Designing a minibinder against a Devosia DUF6950 domain-containing protein

Target sequence: MARFEGFIDQQTVGFVWGQTDCALLLADWAIACGHSDPAPHLRGQYDTEDGCRAILAAAGGLPNVVQACAASIGLKPLHEPEFGAVAVIGSATNSARQWGAIWQGHKWLVRWLAKDGRPTWALFAAKPLSLWRV

Starting binder, a 67-residue minibinder: MTIAEHLKELISILDELKKSGKRPEEKIQYVMVNIEVYEQLSKDELDSYEYKLYKELVSKYKEFMAN

Structure prediction before any mutation:
């Protein structure tokens, strides 16, 4: 609880593709929980939404990327969410509408870029496509 | 919490704000961001009941913001 709140408070940098986006949020959370960086190879490799989508598409989609990253640091898959778990959520059929998320106890927390350009947090009520313990 | 429960919660927030006349920025932003979330999911990931709730939420939000 306190580690998660401290982590969220530390997210003072805005939404920056390739540094503080919704996919790299999961890697940063894993590091905050004491793991090695699961995604060093992604940092700085893109700086736009289109660049991010291209990297993910080349890797076979966000679920594949997150699975490979989770495996690289030995995370265990889950069947049900628990506080602090990481997941990929969103559309099972539209890869452009998938996000990395952290379970905050009741909903999935996603780093979000609002339509007015404001970095913020979105809360999703959805079943995950994939799910890991951190 | 289910998608339907979350959509009902958002509708309830707007109903309460309309009744009270208060316009707290945090609650309005919370509703607005979640409209954006469910807009992204609407036809791909919402069943017919969830989509009906989403449409109701958007309609109430537009009325609330018009005042």
């Amino acid at each position: 609880m306190a580690r998660f709140e401290g982590f969220i408070d530390q997210q003072t940098v805005g939404f920056v593709w390739g540094q503080t986006d919704c996919a790299l949020l999961l890697a940063d959370w894993a590091i905050a929980c004491g793991h090695s960086d699961p995604a060093p190879h992604l940092r700085g490799q893109y700086d736009t939404e289109d660049g991010c989508r291209a990297i993910l598409a080349a890797a076979g989609g966000l679920p594949n990327v997150v699975q490979a990253c989770a495996a690289s640091i030995g995370l265990k898959p889950l069947h049900e969410p628990e506080f602090g778990a990481v997941a990929v959520i969103g559309s099972a059929t539209n890869s452009a509408r998938q996000w990395g998320a952290i379970w905050q106890g009741h909903k999935w927390l996603v780093r979000w870029l609002a339509k007015d350009g404001r970095p913020t947090w979105a809360l999703f009520a959805a079943k995950p496509l994939s799910l890991w313990r951190v | 919490m289910t998608i339907a429960e979350h959509l009902k919660e958002l509708i309830s927030i707007l109903d309460e704000l309309k009744k009270s006349g208060k316009r707290p920025e945090e609650k309005i932003q919370y509703v607005m961001v979640n409209i954006e979330v469910y807009e992204q999911l609407s036809k791909d990931e919402l069943d017919s009941y969830e989509y009906k709730l989403y449409k109701e939420l958007v309609s109430k939000y537009k009325e609330f913001m018009a005042n």

The site spans target strands bearing Trp99, Trp112 and Phe124, together with loops bearing Ser91, Arg97, Lys107, Lys115 and Ala125. All structures and outcomes here come from computation, not from experiment.

Each candidate makes one substitution in the binder and is compared with the parent sequence, the best design up to that point. The first parent is the starting binder, which has no reliable predicted position on the target.

1. Q: True or false: Val37Asp changes predicted binding very little. A: False; predicted binding deteriorates, and the parent stays. Neither version docks convincingly, so contacts cannot explain the loss. Aspartate is less favorable in a helix than many residues, and adding its charge to the binder's second helix may also be costly.

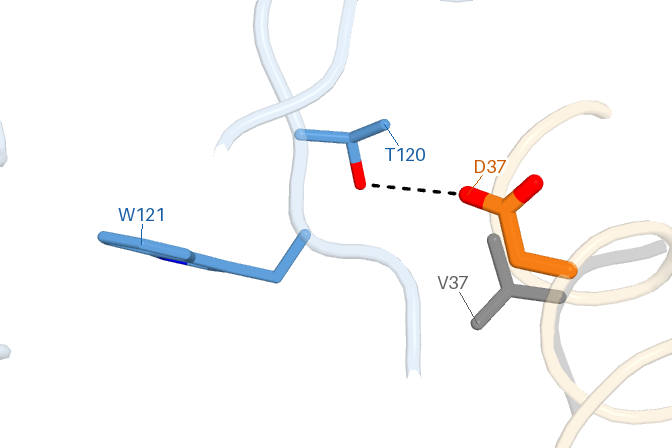
Val37Asp near target Thr120 and Trp121, with the old binder overlaid on the new pose, the old side chain gray, the new one orange and target residues blue. Here and below, any dashes link polar atoms that lie close in one sampled model; only those that persist from model to model count as bonds in the text.

2. Q: Should Gln29Asn go into an affinity-maturation round? A: Optional; predicted binding seems about the same, and the parent stays. The substitution shortens an amide side chain in the second helix. With no settled pose before or after, it reveals little about this position.

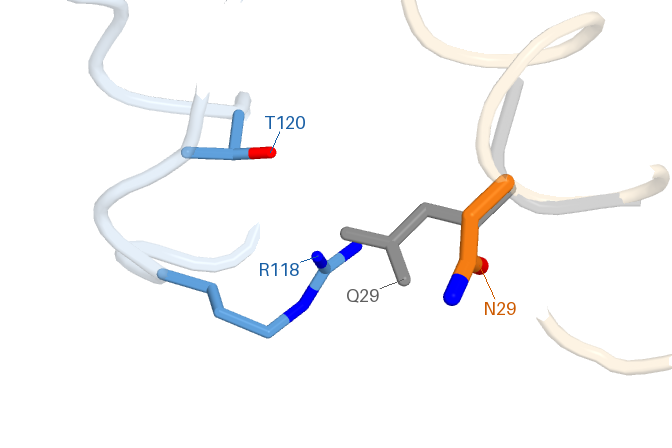
Gln29Asn with target Arg118 and Thr120.

3. Q: Consider Gln40Ile. Does it raise, lower or preserve predicted binding? A: It raises it, and this candidate becomes the parent sequence. The binder now takes a definite pose. Ile40, in the second helix, rests against target Arg97, Trp99 and Trp112, and makes a backbone hydrogen bond to Arg97. A branched hydrocarbon probably suits the two tryptophan rings better than a polar amide does.

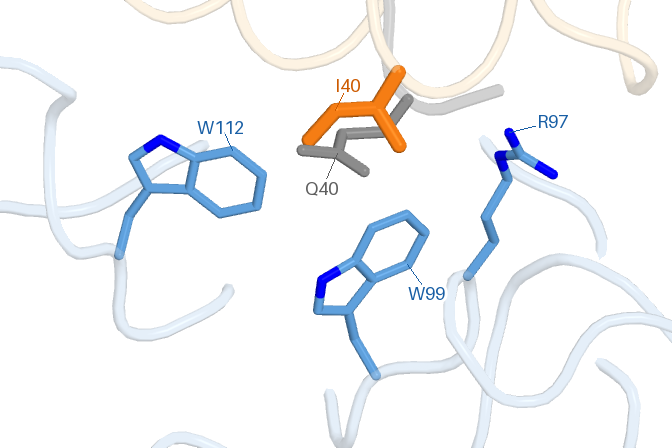
Gln40Ile with target Arg97, Trp99 and Trp112.

4. Q: True or false: Glu45Thr leaves predicted binding nearly unchanged. A: False; predicted binding worsens, so the substitution is dropped. Glu45, in the loop after the second helix, hydrogen-bonds to target Ser91 and lies against both Ser91 and Arg97. With threonine the pose becomes uncertain, perhaps because a neutral side chain is a poorer neighbor for the positive arginine.

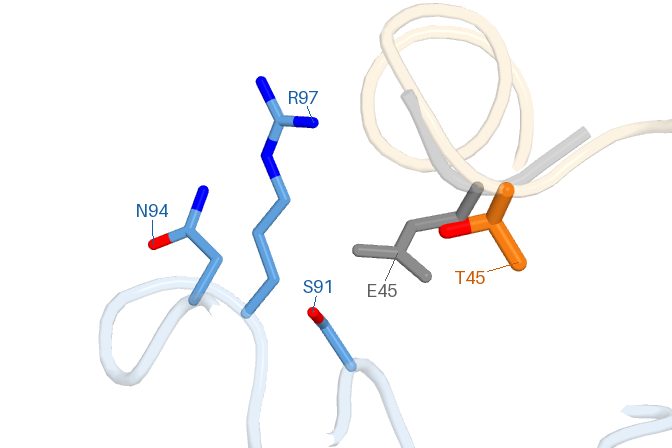
Glu45Thr with target Ser91, Asn94 and Arg97.

5. Q: Should Asn34Trp be taken into affinity maturation? A: No; it is predicted to undermine binding severely. Asn34, in the second helix, hydrogen-bonds to the backbone of target Leu123, a strand residue. The tryptophan candidate has no dependable pose. A small amide can approach the main chain closely, whereas an indole ring probably crowds it.

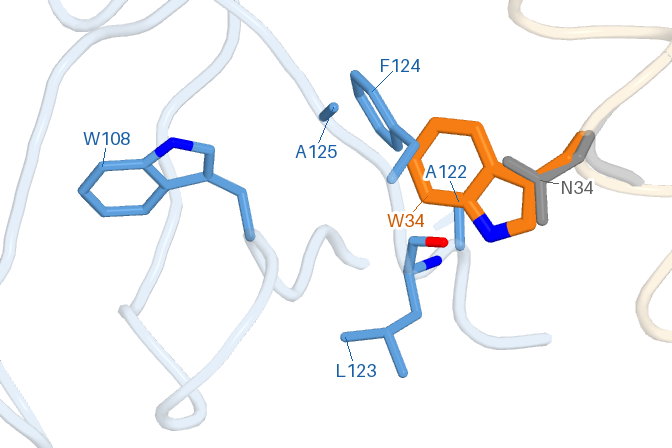
Asn34Trp overlaid on the parent's pose, with target Trp108, Ala122, Leu123, Phe124 and Ala125.

6. Q: Consider Glu36Ile. Is predicted binding raised, lowered or preserved? A: It is lowered sharply, and the parent stays. From the second helix, Glu36 hydrogen-bonds to target Trp112 and to the backbone of Lys115, while also lying against that lysine. Isoleucine has no atoms to accept these bonds, which may be why the model can no longer place the binder reliably.

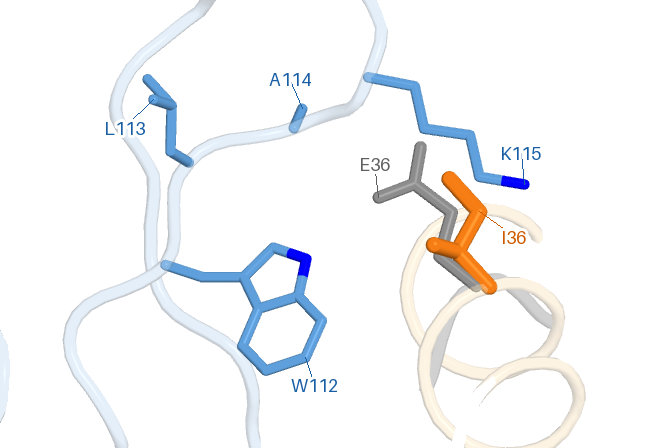
Glu36Ile overlaid on the parent's pose, with target Trp112, Leu113, Ala114 and Lys115.

7. Q: True or false: Glu39Met has little effect on predicted binding. A: False; predicted binding declines, and glutamate is kept. Glu39, a helical turn beyond Glu36, forms a salt bridge with target Lys115. Methionine is similarly long but uncharged, and only grazes the lysine. Reach alone appears insufficient here.

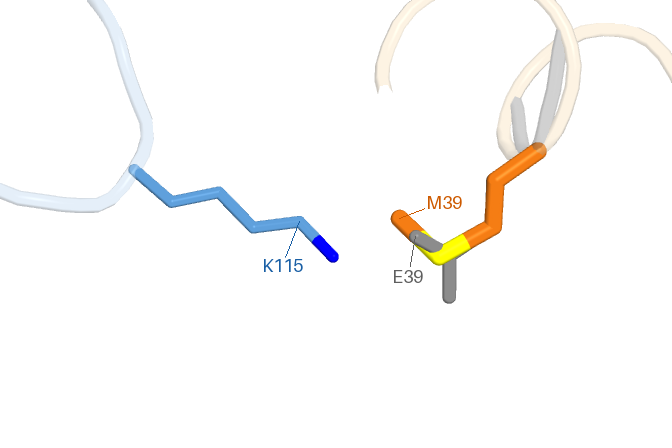
Glu39Met with target Lys115.

8. Q: Should Glu36Tyr go forward? A: No; predicted binding suffers heavily. Glutamate's hydrogen bonds to target Trp112 and the Lys115 backbone give way to an unresolved pose. Tyrosine can hydrogen-bond, but its single hydroxyl on a rigid ring seems unable to stand in for a carboxylate on a flexible chain.

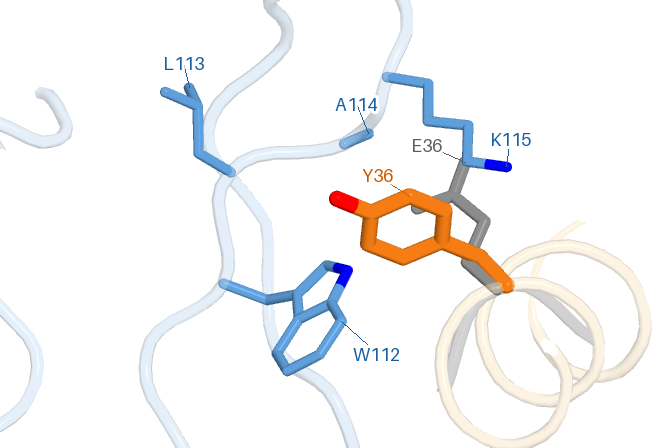
Glu36Tyr overlaid on the parent's pose, with target Trp112, Leu113, Ala114 and Lys115.

9. Q: Consider Asp44Val. Does predicted binding rise, fall or hold? A: It falls steeply, so the parent stays. Asp44, in the loop after the second helix, makes a salt bridge with target Arg97. Valine cannot pair with the arginine, and the docking becomes doubtful. This charge pair likely helps fix the loop against the target.

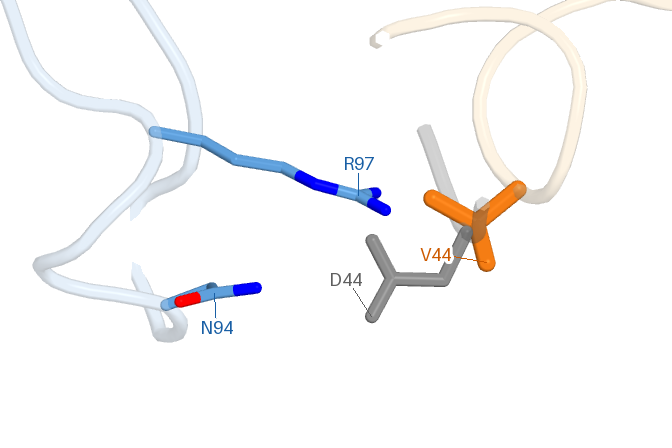
Asp44Val with target Asn94 and Arg97.

10. Q: True or false: Met1Trp makes little difference to predicted binding. A: False; predicted binding deteriorates greatly, and methionine is kept. At the binder's N-terminus, Met1 leans on target Lys107, while the tryptophan candidate finds no clear pose. The rigid ring may fit less easily than a flexible chain, but this modest contact does not account well for so large a loss.

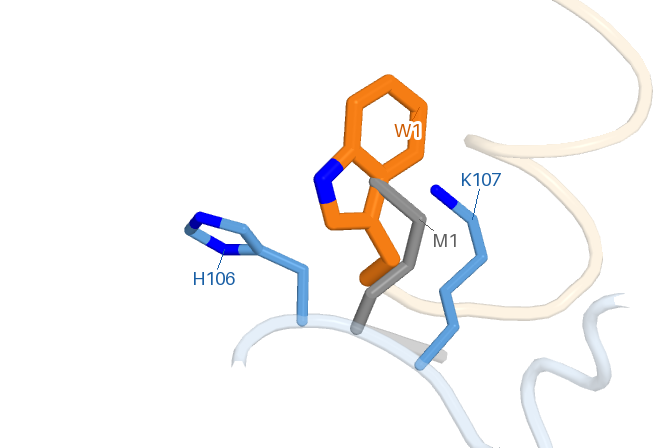
Met1Trp with target His106 and Lys107.

11. Q: Does Val33Glu belong in an affinity-maturation round? A: No; it is expected to weaken binding greatly. Val33, in the second helix, sits against target Trp112 and Ala122. Glutamate brings a charge to this largely nonpolar patch, and no trustworthy pose remains. Burying a carboxylate there probably costs more in lost hydration than the patch can repay.

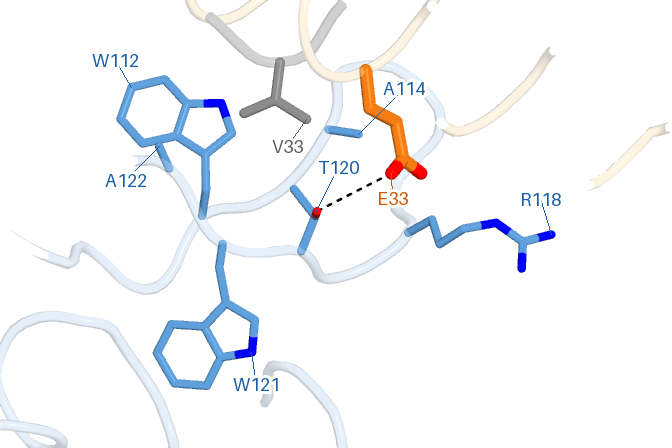
Val33Glu with target Trp112, Ala114, Arg118, Thr120, Trp121 and Ala122.

12. Q: Consider His6Tyr. Does it raise, lower or preserve predicted binding? A: It lowers it by a wide margin, and the parent stays. His6, in the first helix, contacts target Lys107 and Phe124. Tyrosine is also aromatic, yet the binder's placement becomes uncertain. Its longer side chain may overfill the space that histidine occupies.

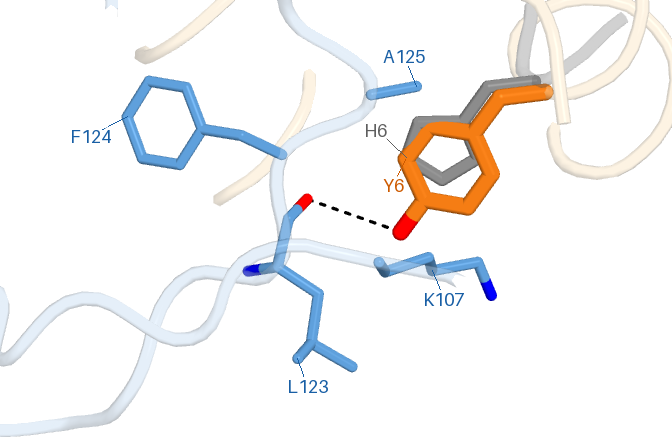
His6Tyr with target Lys107, Leu123, Phe124 and Ala125.

13. Q: True or false: Glu9Gln leaves predicted binding much as it is. A: False; predicted binding weakens, and glutamate stays. Glu9, in the first helix, forms a salt bridge with target Lys107, whereas glutamine hardly meets the lysine. Elsewhere, target Arg97 loses its backbone hydrogen bond with binder Ile40 and its contact with binder Lys43. Since glutamine has nearly the same shape as glutamate, charge is the likely difference.

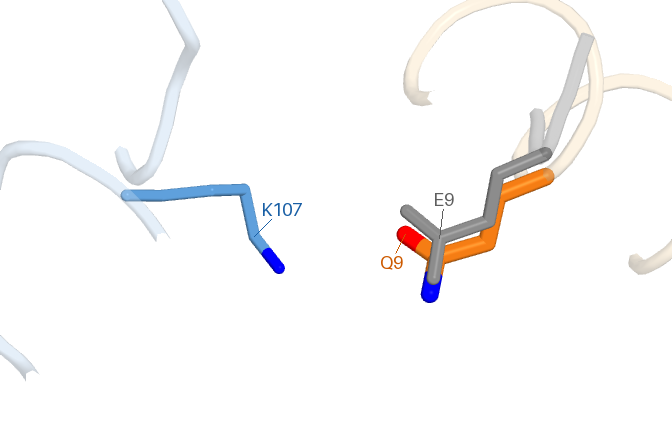
Glu9Gln with target Lys107.

14. Q: Should Glu36Trp go into affinity maturation? A: No; predicted binding is badly undermined. Once more, replacing the residue that hydrogen-bonds to target Trp112 and the Lys115 backbone leaves no convincing pose. Isoleucine, tyrosine and tryptophan differ in size but all lack a carboxylate, suggesting that this position needs glutamate's polar interactions more than extra packing.

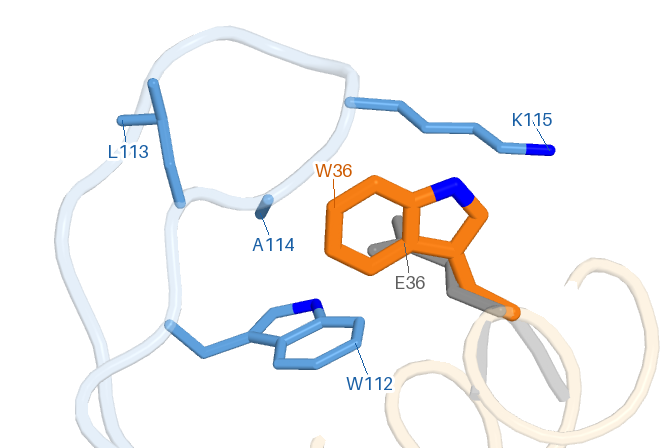
Glu36Trp overlaid on the parent's pose, with target Trp112, Leu113, Ala114 and Lys115.

15. Q: Consider Val33Ile. Is predicted binding raised, lowered or preserved? A: It is raised, and the candidate, now Gln40Ile + Val33Ile, becomes the parent sequence. Isoleucine keeps valine's contacts with target Trp112 and Ala122 and extends to Ala114 and Thr120. Binder Gln29 also gains a hydrogen bond to target Arg118. One extra carbon seems to fill the patch better, without the charge that glutamate brings.

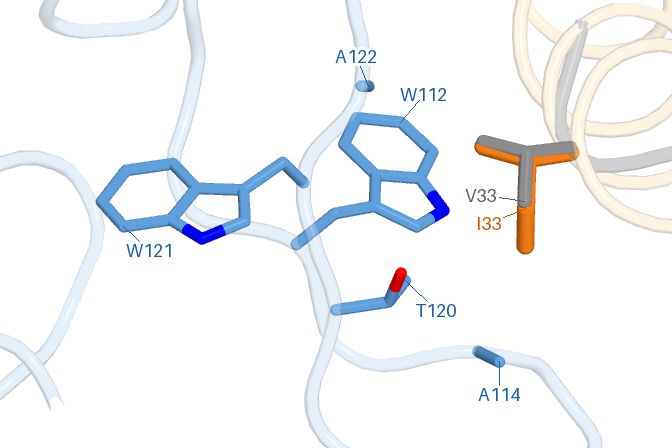
Val33Ile with target Trp112, Ala114, Thr120, Trp121 and Ala122.

16. Q: True or false: Glu39Asp changes predicted binding very little. A: True, so the parent keeps Glu39. The shorter aspartate still forms the salt bridge with target Lys115. Together with the methionine result, this suggests that negative charge matters more than length here.

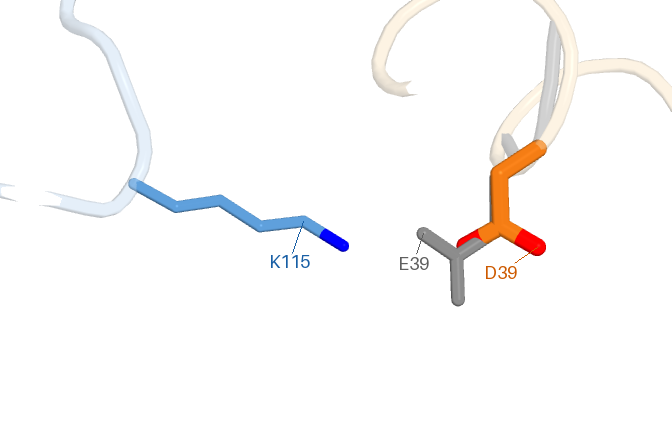
Glu39Asp with target Lys115.

17. Q: Should Val37Tyr go forward? A: Yes; it is predicted to boost binding greatly, and the candidate becomes the parent sequence. Val37 contacts target Trp112 and Phe124. Tyrosine instead lies against Trp99 and Phe124 and hydrogen-bonds to the Ala125 backbone, a bond that binder Tyr38 gives up. Binder His6 gains contact with target Ala125, binder Ile33 and Asn34 now touch target Phe124, and Ile33 leaves target Ala122. A ring with a polar tip seems well matched to aromatic neighbors beside an accessible backbone, which could also explain why the small, charged aspartate fares poorly.

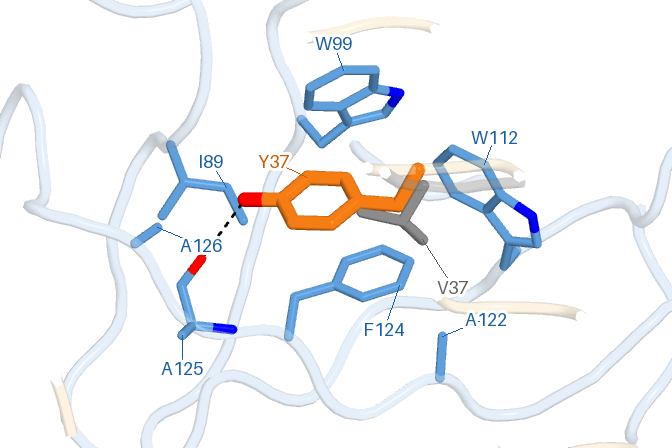
Val37Tyr with target Ile89, Trp99, Trp112, Ala122, Phe124, Ala125 and Ala126.

18. Q: Consider Glu45Asp. Does predicted binding rise, fall or hold? A: It holds roughly steady, and the parent keeps Glu45. Both acids touch and hydrogen-bond to target Ser91. Aspartate adds a salt bridge with target Arg97 without evident benefit, perhaps because binder Asp44 already pairs with that arginine. Either acid seems to serve where threonine does not.

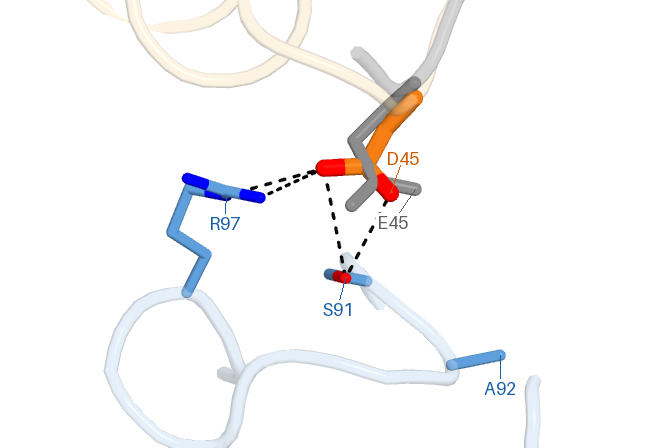
Glu45Asp with target Ser91, Ala92 and Arg97.

19. Q: True or false: Tyr38Ile has little effect on predicted binding. A: False; predicted binding drops sharply, and the parent stays. Tyr38, in the second helix, only brushes target Ala125, and isoleucine makes no lasting target contact. Around it, binder Tyr37 loses its hydrogen bond to the Ala125 backbone while binder His6 gains one. Binder Ile33 and Glu36 leave target Ala114, although Glu36 gains packing on target Trp112 and Tyr37 on target Ile89. Tyr38 may therefore matter indirectly, by holding its neighbors in position.

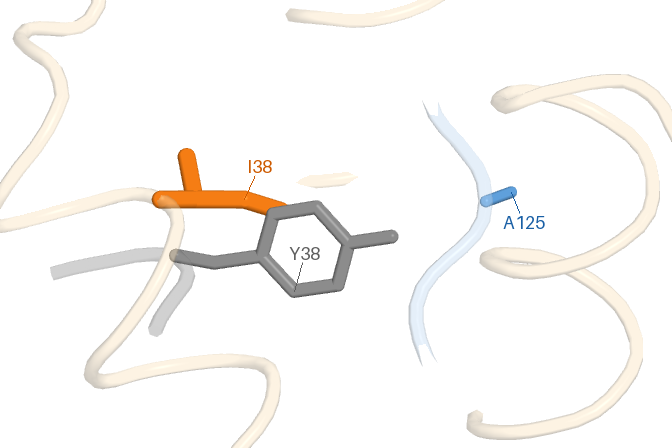
Tyr38Ile with target Ala125.

The best design overall carries Gln40Ile + Val33Ile + Val37Tyr. It has a confidently modelled interface and is predicted to bind far better than the starting binder.

Final sequence: MTIAEHLKELISILDELKKSGKRPEEKIQYVMINIEYYEILSKDELDSYEYKLYKELVSKYKEFMAN

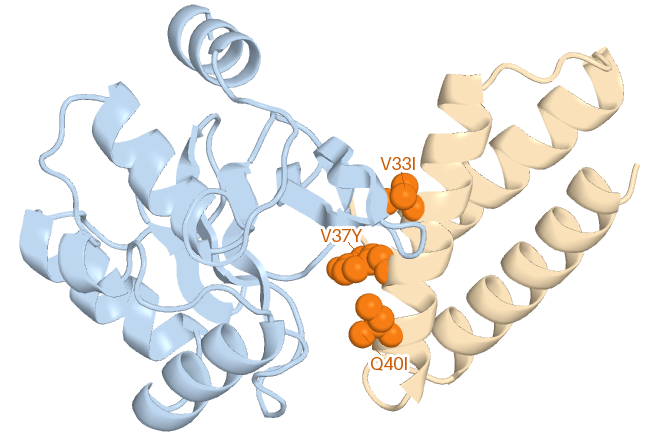
The whole final complex, with the target pale blue, the binder pale orange and the side chains that differ from the start as orange spheres.

The predictions favor a binder whose second helix covers the target's aromatic strands with a nonpolar core. That means isoleucine at 33 against target Trp112, Ala114, Thr120 and Phe124, isoleucine at 40 against Arg97, Trp99 and Trp112, and tyrosine at 37 to meet Trp99 and Phe124 while hydrogen-bonding to the Ala125 backbone.

Within and around that core, they favor keeping specific polar partners: binder Asn34 for the target's Leu123 backbone, and binder Glu36 for its Trp112 and Lys115 backbone. The target's positive rim calls for acids, with binder Glu9 facing Lys107, Asp44 facing Arg97, and either glutamate or aspartate at 39 for Lys115 and at 45 near Ser91 and Arg97.

The predictions argue against neutralizing those acids, placing an acid at binder position 33 or 37, or putting larger rings at 1, 6, 34 or 36. They also favor keeping binder Tyr38, even though it has almost no direct contact with the target.